Designing a minibinder for an archaeal DtxR-type protein

The target is an archaeal protein containing a DtxR-type helix-turn-helix domain. Its sequence, which may cover only part of the full protein, is: MASMDALSESAEMMIKNINELAADEKRVRTSDLATKTDLKPATVTEMIQRLGDLGLVDYEAYHGVHLTKQGQHVADVIEHRFNILERFLTEILGVEGNEAAEVACRMEHVLTRDVEHKLTTFLGIDPKKESELFCHKINIEEDNEPRYLPLSNFNEGKMGTVKLIFEDNELSKILDGQGVKPGNKLMLKKREGNIFNVETEEGNFSLDRDSASKIIIQN

The starting binder is an 89-residue helical miniprotein: MSNEELLRIARRLLRMARRIDDQDAKGRIGDLVSEILALILSTDDIRDVADDIVQVIVYLHDEARRGGFRDMVRVVNRLYSRFQRRLEQ

In silico complex, binder last:
């Protein structure tokens, strides 16, 4: 828990500095990072190696370092936190721009996802825009409802289409015989505690919560 | 135990994706696994990102199945199972 959620402030700062110095497809030299951070080259190299062990950077001797996809996502989260904090400081507290930026820069490393979410809600920022930071590479529909839901979370009285079943073997075969297979329509007629009463073209039957959670419905 | 098991499974998927010969499939699957890692890393409480994770897992399952990567499909199924168990905690 603490290890991944609490990437050291120095690790986060290094990721941020790699992101700021990076250009398209160009790797960042460790000498440039040492200059920007005012750290000894050996210290920079050690930090880069640790980030590489976490899968956040790729490092090649004589070719430099660049962020992996995961490293870029960490950098994007840090930037988002900075923007939320800066906005709160300026718009709510009336802090002047230079001071707000300096304070936001210092605070961004201790901001948790829960606090970030609460600040976003308080500021009235569209939850869809915040969600896009973490899903921007996936063409997720712009509507407010998830495209895919487990049947265990589906709405009573609604018709949906079975997308897939997360099961290798016997459950899929049994469900197929009951008309629960990819492409088929399914209605959740009623939920009674842990029992889900469903209707397909093959008739009516009941599923337990474990089975329902494995069936993904396209909304 | 926090999100560590989910991260271990996602890192395994990333290693499997790097072995894919088809560069287009490698890119698409790599991007999806990276998104899952980013979502898990973004929070201590996986419930905050549950709907988003389900979307990405479904897309990843589709890509792995289309590519015929049967071992990857099994690992994706395990990821979903562990994710569901984590939600119940």
């Amino acid at each position: 828990m603490a290890s991944m959620d609490a990437l050291s402030e120095s690790a986060e700062m290094m990721i941020k500095n790699i992101n700021e110095l990076a250009a398209d497809e160009k790797r960042v030299r460790t000498s440039d990072l040492a200059t920007k951070t005012d750290l000894k080259p050996a210290t920079v190299t050690e930090m880069i190696q640790r980030l590489g062990d976490l899968g956040l950077v790729d490092y090649e001797a004589y070719h430099g370092v660049h962020l992996t996809k995961q490293g870029q996502h960490v950098a994007d989260v840090i930037e988002h936190r900075f923007n939320i904090l800066e906005r709160f400081l300026t718009e709510i507290l009336g802090v002047e721009g230079n001071e707000a930026a300096e304070v936001a820069c210092r605070m961004e490393h201790v901001l948790t996802r829960d606090v970030e979410h609460k600040l976003t809600t308080f500021l009235g920022i569209d939850p869809k825009k915040e969600s896009e930071l973490f899903c921007h590479k996936i063409n997720i529909e712009e509507d407010n409802e998830p495209r895919y839901l487990p049947l265990s979370n589906f709405n009573e009285g609604k018709m949906g289409t079975v997308k897939l079943i997360f099961e290798d073997n016997e459950l899929s075969k049994i469900l197929d015989g009951q008309g629960v297979k990819p492409g088929n329509k399914l209605m959740l007629k009623k939920r009674e505690g842990n029992i889900f009463n469903v209707e397909t073209e093959e008739g009516n039957f009941s599923l337990d919560r474990d089975s329902a959670s494995k069936i993904i419905i396209q909304n | 135990m926090s999100n560590e098991e989910l991260l271990r499974i996602a890192r395994r998927l990333l290693r499997m994706a790097r072995r894919i010969d088809d560069q287009d499939a490698k890119g698409r699957i790599g991007d999806l696994v990276s998104e899952i890692l980013a979502l898990i890393l973004s929070t201590d409480d996986i419930r905050d990102v549950a709907d988003d994770i389900v979307q990405v897992i479904v897309y990843l399952h589709d890509e792995a199945r289309r590519g015929g990567f049967r071992d990857m499909v099994r690992v994706v199924n395990r990821l979903y199972s562990r994710f569901q168990r984590r939600l119940e905690q």

The site centers on the target's strand residues Y148, K163, L164 and I216, with F166 in an adjoining loop and S213 in a nearby helix. It offers aromatic and aliphatic surface, with charged side chains and exposed backbone close by. The starting binder meets it mainly through helix 3, with additional contacts from helices 2 and 4.

All structures and binding effects described here are computed, and none has been measured. Each trial makes one substitution in the binder and compares the result with the running best, which at first is the starting design.

1. Is E88Q likely to strengthen binding? No, it is probably neutral. The binder's E88, in helix 4, has no lasting contact with the target, and Q88 only brushes the target's R209 as the pose shifts. Exchanging an acid for an amide of similar size seems to matter little at this fringe of the interface. The starting design remains the running best.

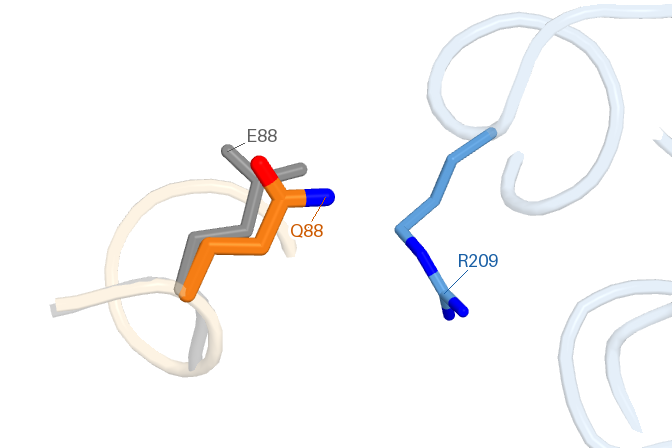
E88Q beside the target's R209, with the old side chain in gray, the new one in orange and target residues in blue. In every panel, a dashed line is a polar contact in that particular model; the description keeps to bonds found in a majority of the models.

2. How does I57F alter the interaction between binder and target? The predicted interaction is enhanced. The binder's I57, in helix 3, lies against the target's F166, and F57 keeps that partner. The pose adjusts so that the binder's V58 and N77 also reach F166, while its Y80 settles against the target's S213. A broad aromatic ring plausibly suits F166 better than a branched aliphatic chain does, and helps neighboring residues close around it. I57F is carried forward.

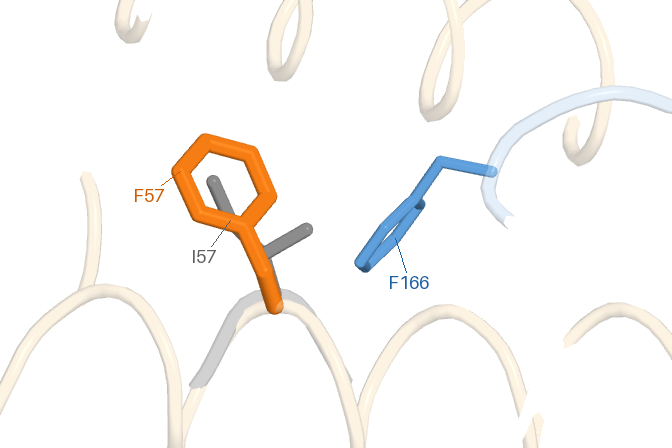
I57F and the target's F166.

3. Is Q55W harmful or helpful to the complex? It is predicted to be harmful. In helix 3, the binder's Q55 both rests against the target's Y148 and hydrogen-bonds to that residue's backbone. W55 preserves the packing in a shifted pose but loses the hydrogen bond. The likely lesson is that a larger ring cannot make up for an amide placed to meet the exposed backbone of a strand. Q55 stays.

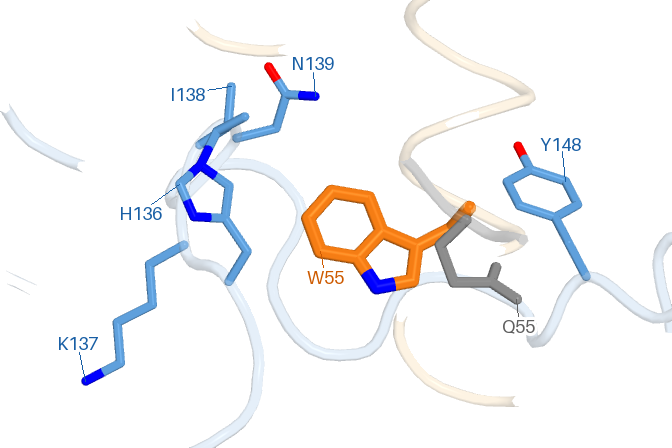
Q55W with the target's Y148 and the stretch from H136 to N139.

4. Is Y80F likely to strengthen binding? No, it probably weakens it. The binder's Y80, in helix 4, packs against the target's F166, S213 and I216 and forms a hydrogen bond to the backbone of S213. F80 still meets F166 and I216, but it loses S213 and the binder takes a different pose. Since only the hydroxyl is removed, its hydrogen bond appears to help fix the binder in place. Y80 is retained.

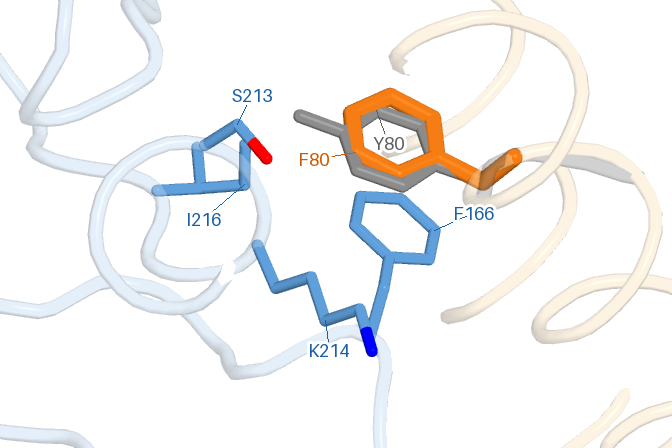
Y80F among the target's F166, S213, K214 and I216.

5. How does Q84R alter the interaction? The modelled interaction is diminished. The binder's Q84, a turn further along helix 4, touches the target's S213. With a shift in pose, R84 keeps that contact and extends to the target's P150, but forms no salt bridge. The added packing does not explain the decline, though a charge held near the interface without a partner could be costly. The substitution is dropped.

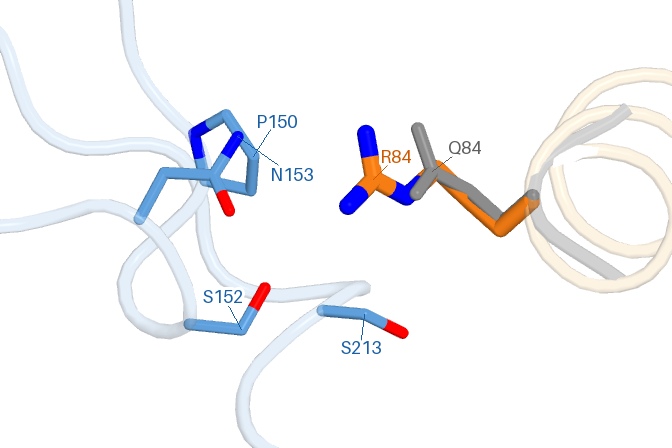
Q84R with the target's P150, S152, N153 and S213.

6. Is D52E harmful or helpful to the complex? Neither; the predicted effect is roughly neutral. The binder's D52, in helix 3, makes no persistent contact. In a shifted pose, the longer E52 reaches the target's K137, packing against it and hydrogen-bonding to its backbone. Immobilizing a flexible acid and stripping away some of its water may cost about as much as the new contacts return. The running best is unchanged.

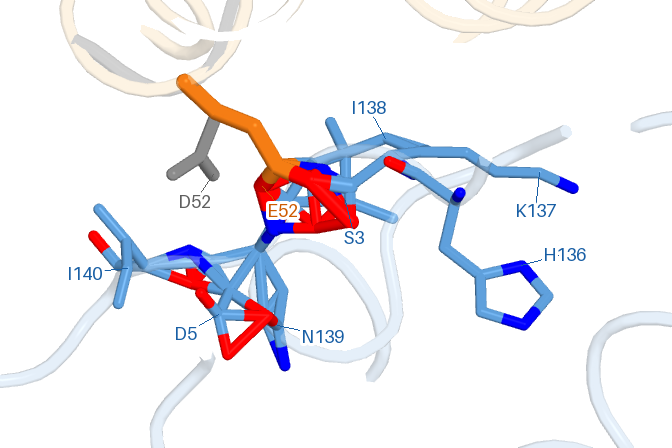
D52E near the target's H136 to I140, including K137, with S3 and D5 also drawn.

7. Is V73M likely to strengthen binding? No, it probably makes little difference. The binder's V73, in helix 4, only grazes the target's D168, and M73 has no regular partner once the pose shifts. Both side chains are hydrophobic, so methionine may simply take over whatever role valine plays within the binder. V73 stays.

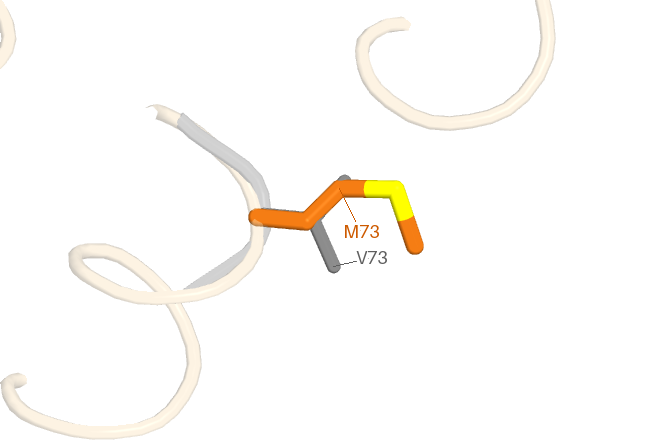
V73M, with no target residue close enough to draw.

8. How does S42G alter the interaction? The computed interaction is enhanced. Position 42 lies in the binder's loop after helix 2, and neither serine nor glycine holds a contact with the target here. The pose shifts, but direct contacts do not account for the gain. One possibility is that the loop settles differently without the serine side chain. S42G joins I57F in the running best.

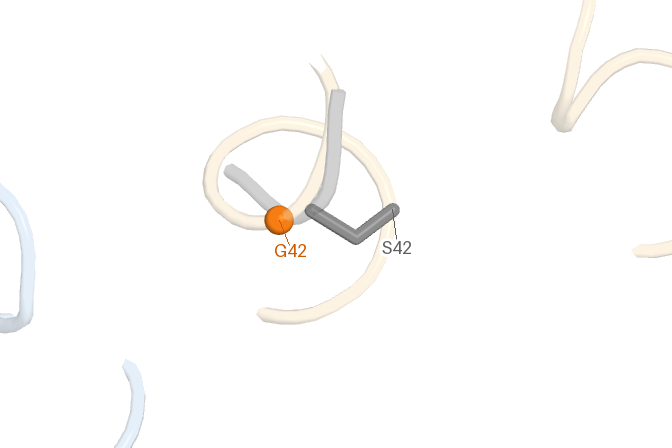
S42G, with no target residue within drawing range.

9. Is R74A harmful or helpful to the complex? It is predicted to be very harmful. The binder's R74, in helix 4, has only a glancing contact with the target's D168. A74 has none, and the binder adopts another pose. So faint a contact hardly explains so large a loss. Arginine may provide a longer-range attraction to the acidic loop containing the target's E167 and D168, or it may support the binder's own structure. R74 is kept.

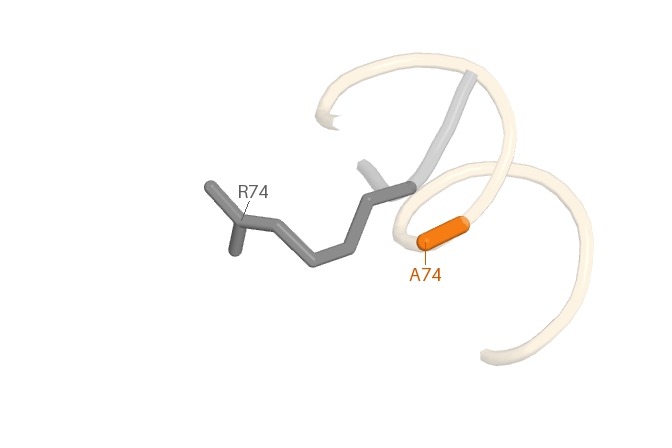
R74A, with no target residue near enough to show.

10. Is R12H likely to strengthen binding? No, it probably weakens it. The binder's R12, in helix 1, forms no stable contact with the target. H12 lies against the target's I140, but does so in a different pose. That contact is therefore part of a rearranged interface, which apparently offers less than the one it replaces. The substitution is not adopted.

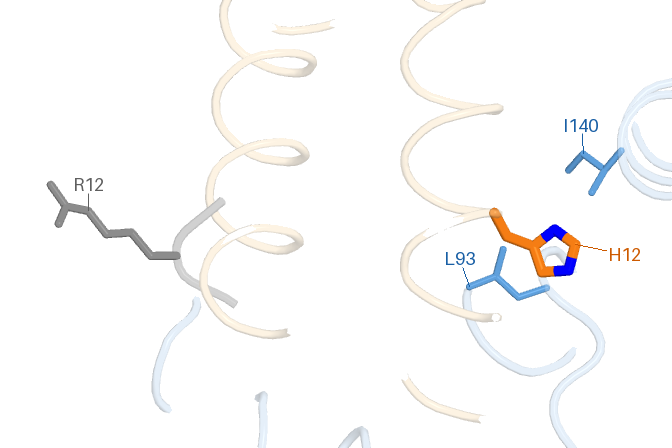
R12H with the target's L93 and I140.

11. How does R82N alter the interaction? It leaves the predicted interaction essentially unaltered. Neither R82 nor N82, in the binder's helix 4, engages the target consistently, although the pose shifts. This arginine's length and charge seem dispensable, in contrast to those of R74 on the same helix. With no gain to keep, R82 stays.

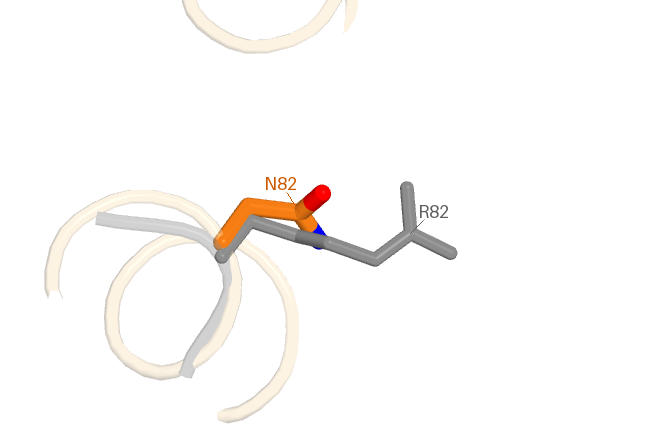
R82N, with no target residue close enough to appear.

12. Is R12Y harmful or helpful to the complex? The prediction is that it is harmful. Where the binder's R12 has no regular partner, Y12 packs against the target's V115, again in a different pose. Histidine and tyrosine thus each find a hydrophobic neighbor and each fare worse. Perhaps a ring here encourages a competing placement, or the arginine's charge helps maintain the original one. R12 remains.

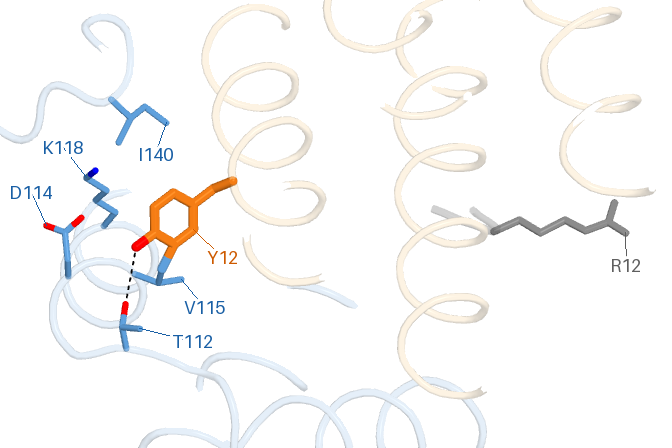
R12Y among the target's T112, D114, V115, K118 and I140.

13. Is D52P likely to strengthen binding? Yes, likely. Like D52, the binder's P52 has no sustained contact with the target, so the gain that accompanies this shift in pose has no direct explanation at the interface. Proline removes a negative charge and restricts the backbone, neither of which the earlier glutamate does. It often disrupts helices, but here it may reshape this part of helix 3 favorably. D52P is carried forward with I57F and S42G.

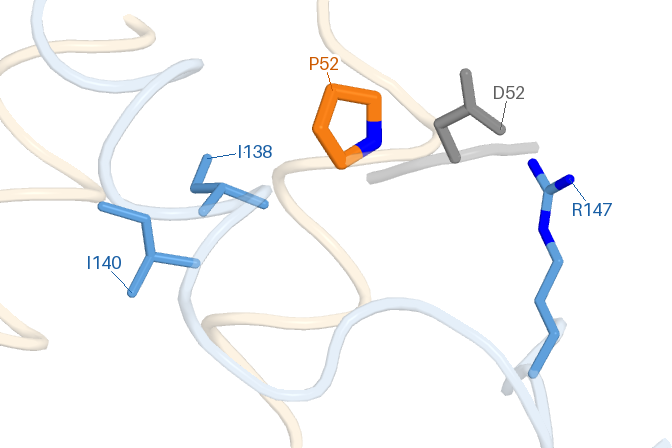
D52P with the target's I138, I140 and R147.

14. How does R74D alter the interaction? The modelled interaction is greatly diminished. The light touch between the binder's R74 and the target's D168 disappears, D74 finds no replacement, and the pose changes. Repulsion between acids could contribute, but uncharged alanine also causes a large loss. The simpler inference is that both variants lack something arginine supplies, perhaps its positive charge. R74 is again retained.

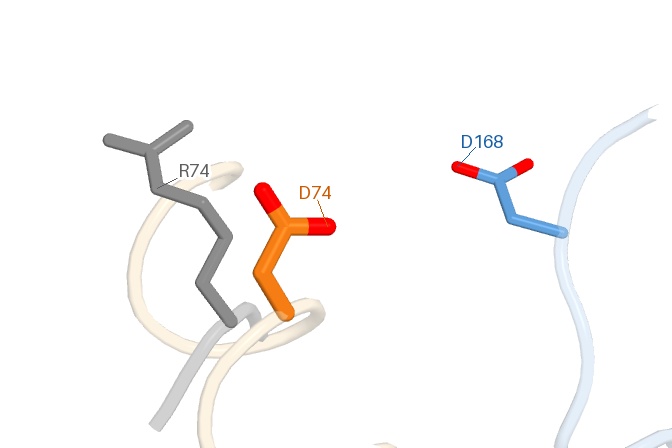
R74D and the target's D168.

15. Is R15M harmful or helpful to the complex? It is expected to be harmful. Neither R15 nor M15, in the binder's helix 1, stays in contact with the target, yet the binder docks differently. The contacts leave this unexplained. Methionine is long like arginine but uncharged, so the substitution may disturb the binder's surface charge or its internal interactions. R15 stays.

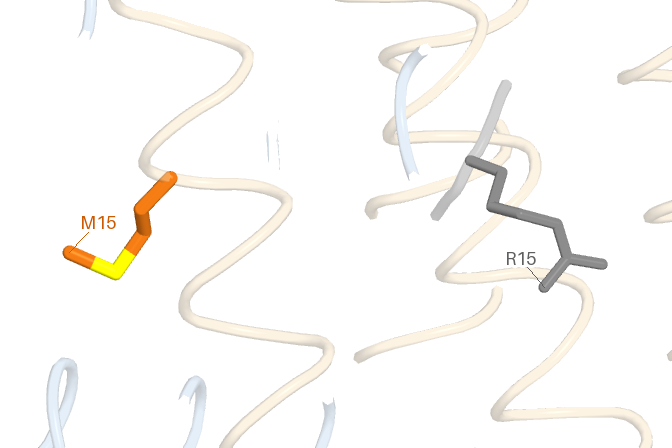
R15M, with no target residue close enough to be shown.

16. Is G42Q likely to strengthen binding? No, it is probably neutral. In the current running best, the binder's loop residue G42 skims the target's P127. Q42 instead brushes the target's H80 in a shifted pose. Since glutamine does about as well as glycine, the earlier gain probably owes more to removing serine than to glycine's small size or flexibility. G42 is kept.

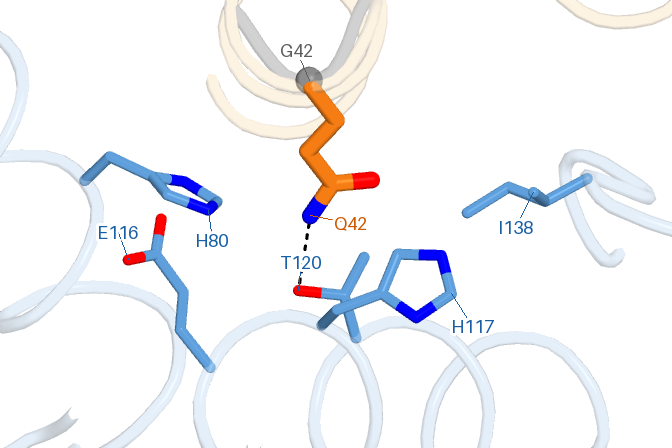
G42Q with the target's H80, E116, H117, T120 and I138.

17. How does L41F alter the interaction? The predicted interaction is sharply diminished. The binder's L41, at the end of helix 2, has no lasting contact with the target, nor does F41, but the pose is different. The cause may lie within the binder, where a bulky, rigid ring could upset the packing that aligns its helices. The substitution is discarded.

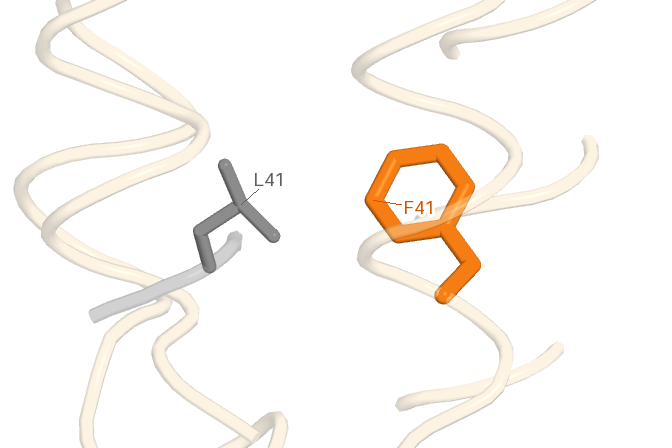
L41F, with no target residue near enough to draw.

18. Is V73N harmful or helpful to the complex? It is predicted to be very harmful. By this stage the binder's V73 has no steady partner on the target. N73 just reaches the target's D168, with the binder in a different pose. Methionine is tolerated here in an earlier design, which suggests a need for hydrophobic character or helix stability, and asparagine is poor at supplying either. V73 is retained.

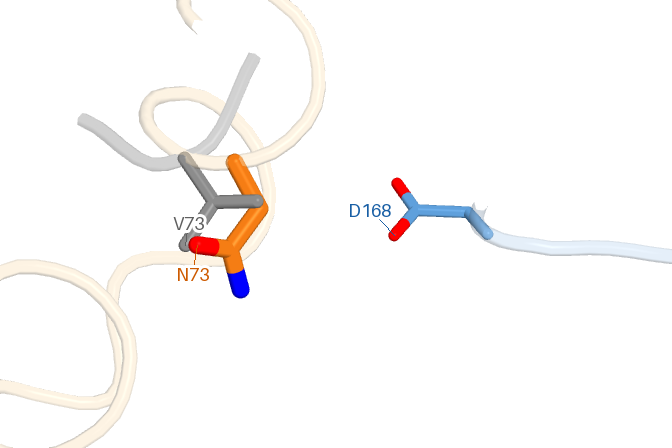
V73N and the target's D168.

The best design overall carries S42G, D52P and I57F. It is predicted to bind far better than the starting design, and its interface is modelled with confidence. Its sequence is: MSNEELLRIARRLLRMARRIDDQDAKGRIGDLVSEILALILGTDDIRDVADPIVQVFVYLHDEARRGGFRDMVRVVNRLYSRFQRRLEQ

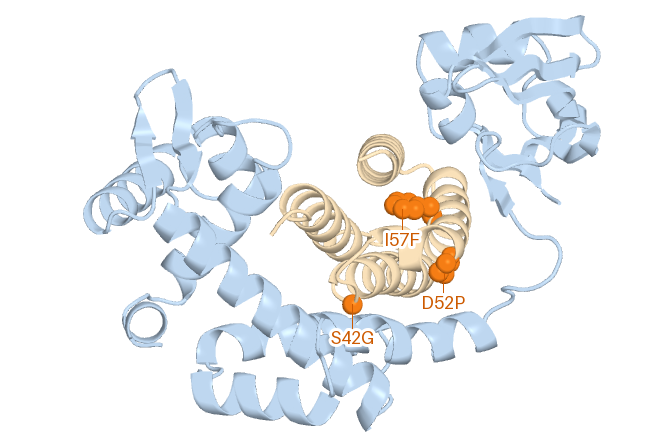
The whole final complex, with the target in pale blue, the binder in pale orange and the side chains that differ from the start as orange spheres.

For this target, the predictions favor a hydrophobic center built around its F166. The binder surrounds that ring with F57, V58, H61, V76, N77 and Y80, and an aromatic side chain at 57 does better than isoleucine. The binder's V58 also spans the target's Y148, K163, L164 and I216. Beside this center, the predictions favor polar groups that reach the target's backbone: the glutamine at binder position 55 for Y148, and the tyrosine hydroxyl at 80 for S213. Glutamine is also preferred to arginine at 84.

Around the rim, the final model pairs the binder's R18, D51, D62 and R85 with the target's E79, R147, K163 and D210, respectively. These salt bridges suggest a place for complementary charges, although no trial tests them individually.

At binder positions with little direct contact, the predictions favor glycine or glutamine at 42, proline at 52, leucine at 41, a hydrophobic residue at 73, and arginine at 12, 15 and 74. They argue against trading a backbone hydrogen bond for bulk, against assuming that a residue is free to change because it misses the target, and against accepting a new peripheral contact at the price of the established pose.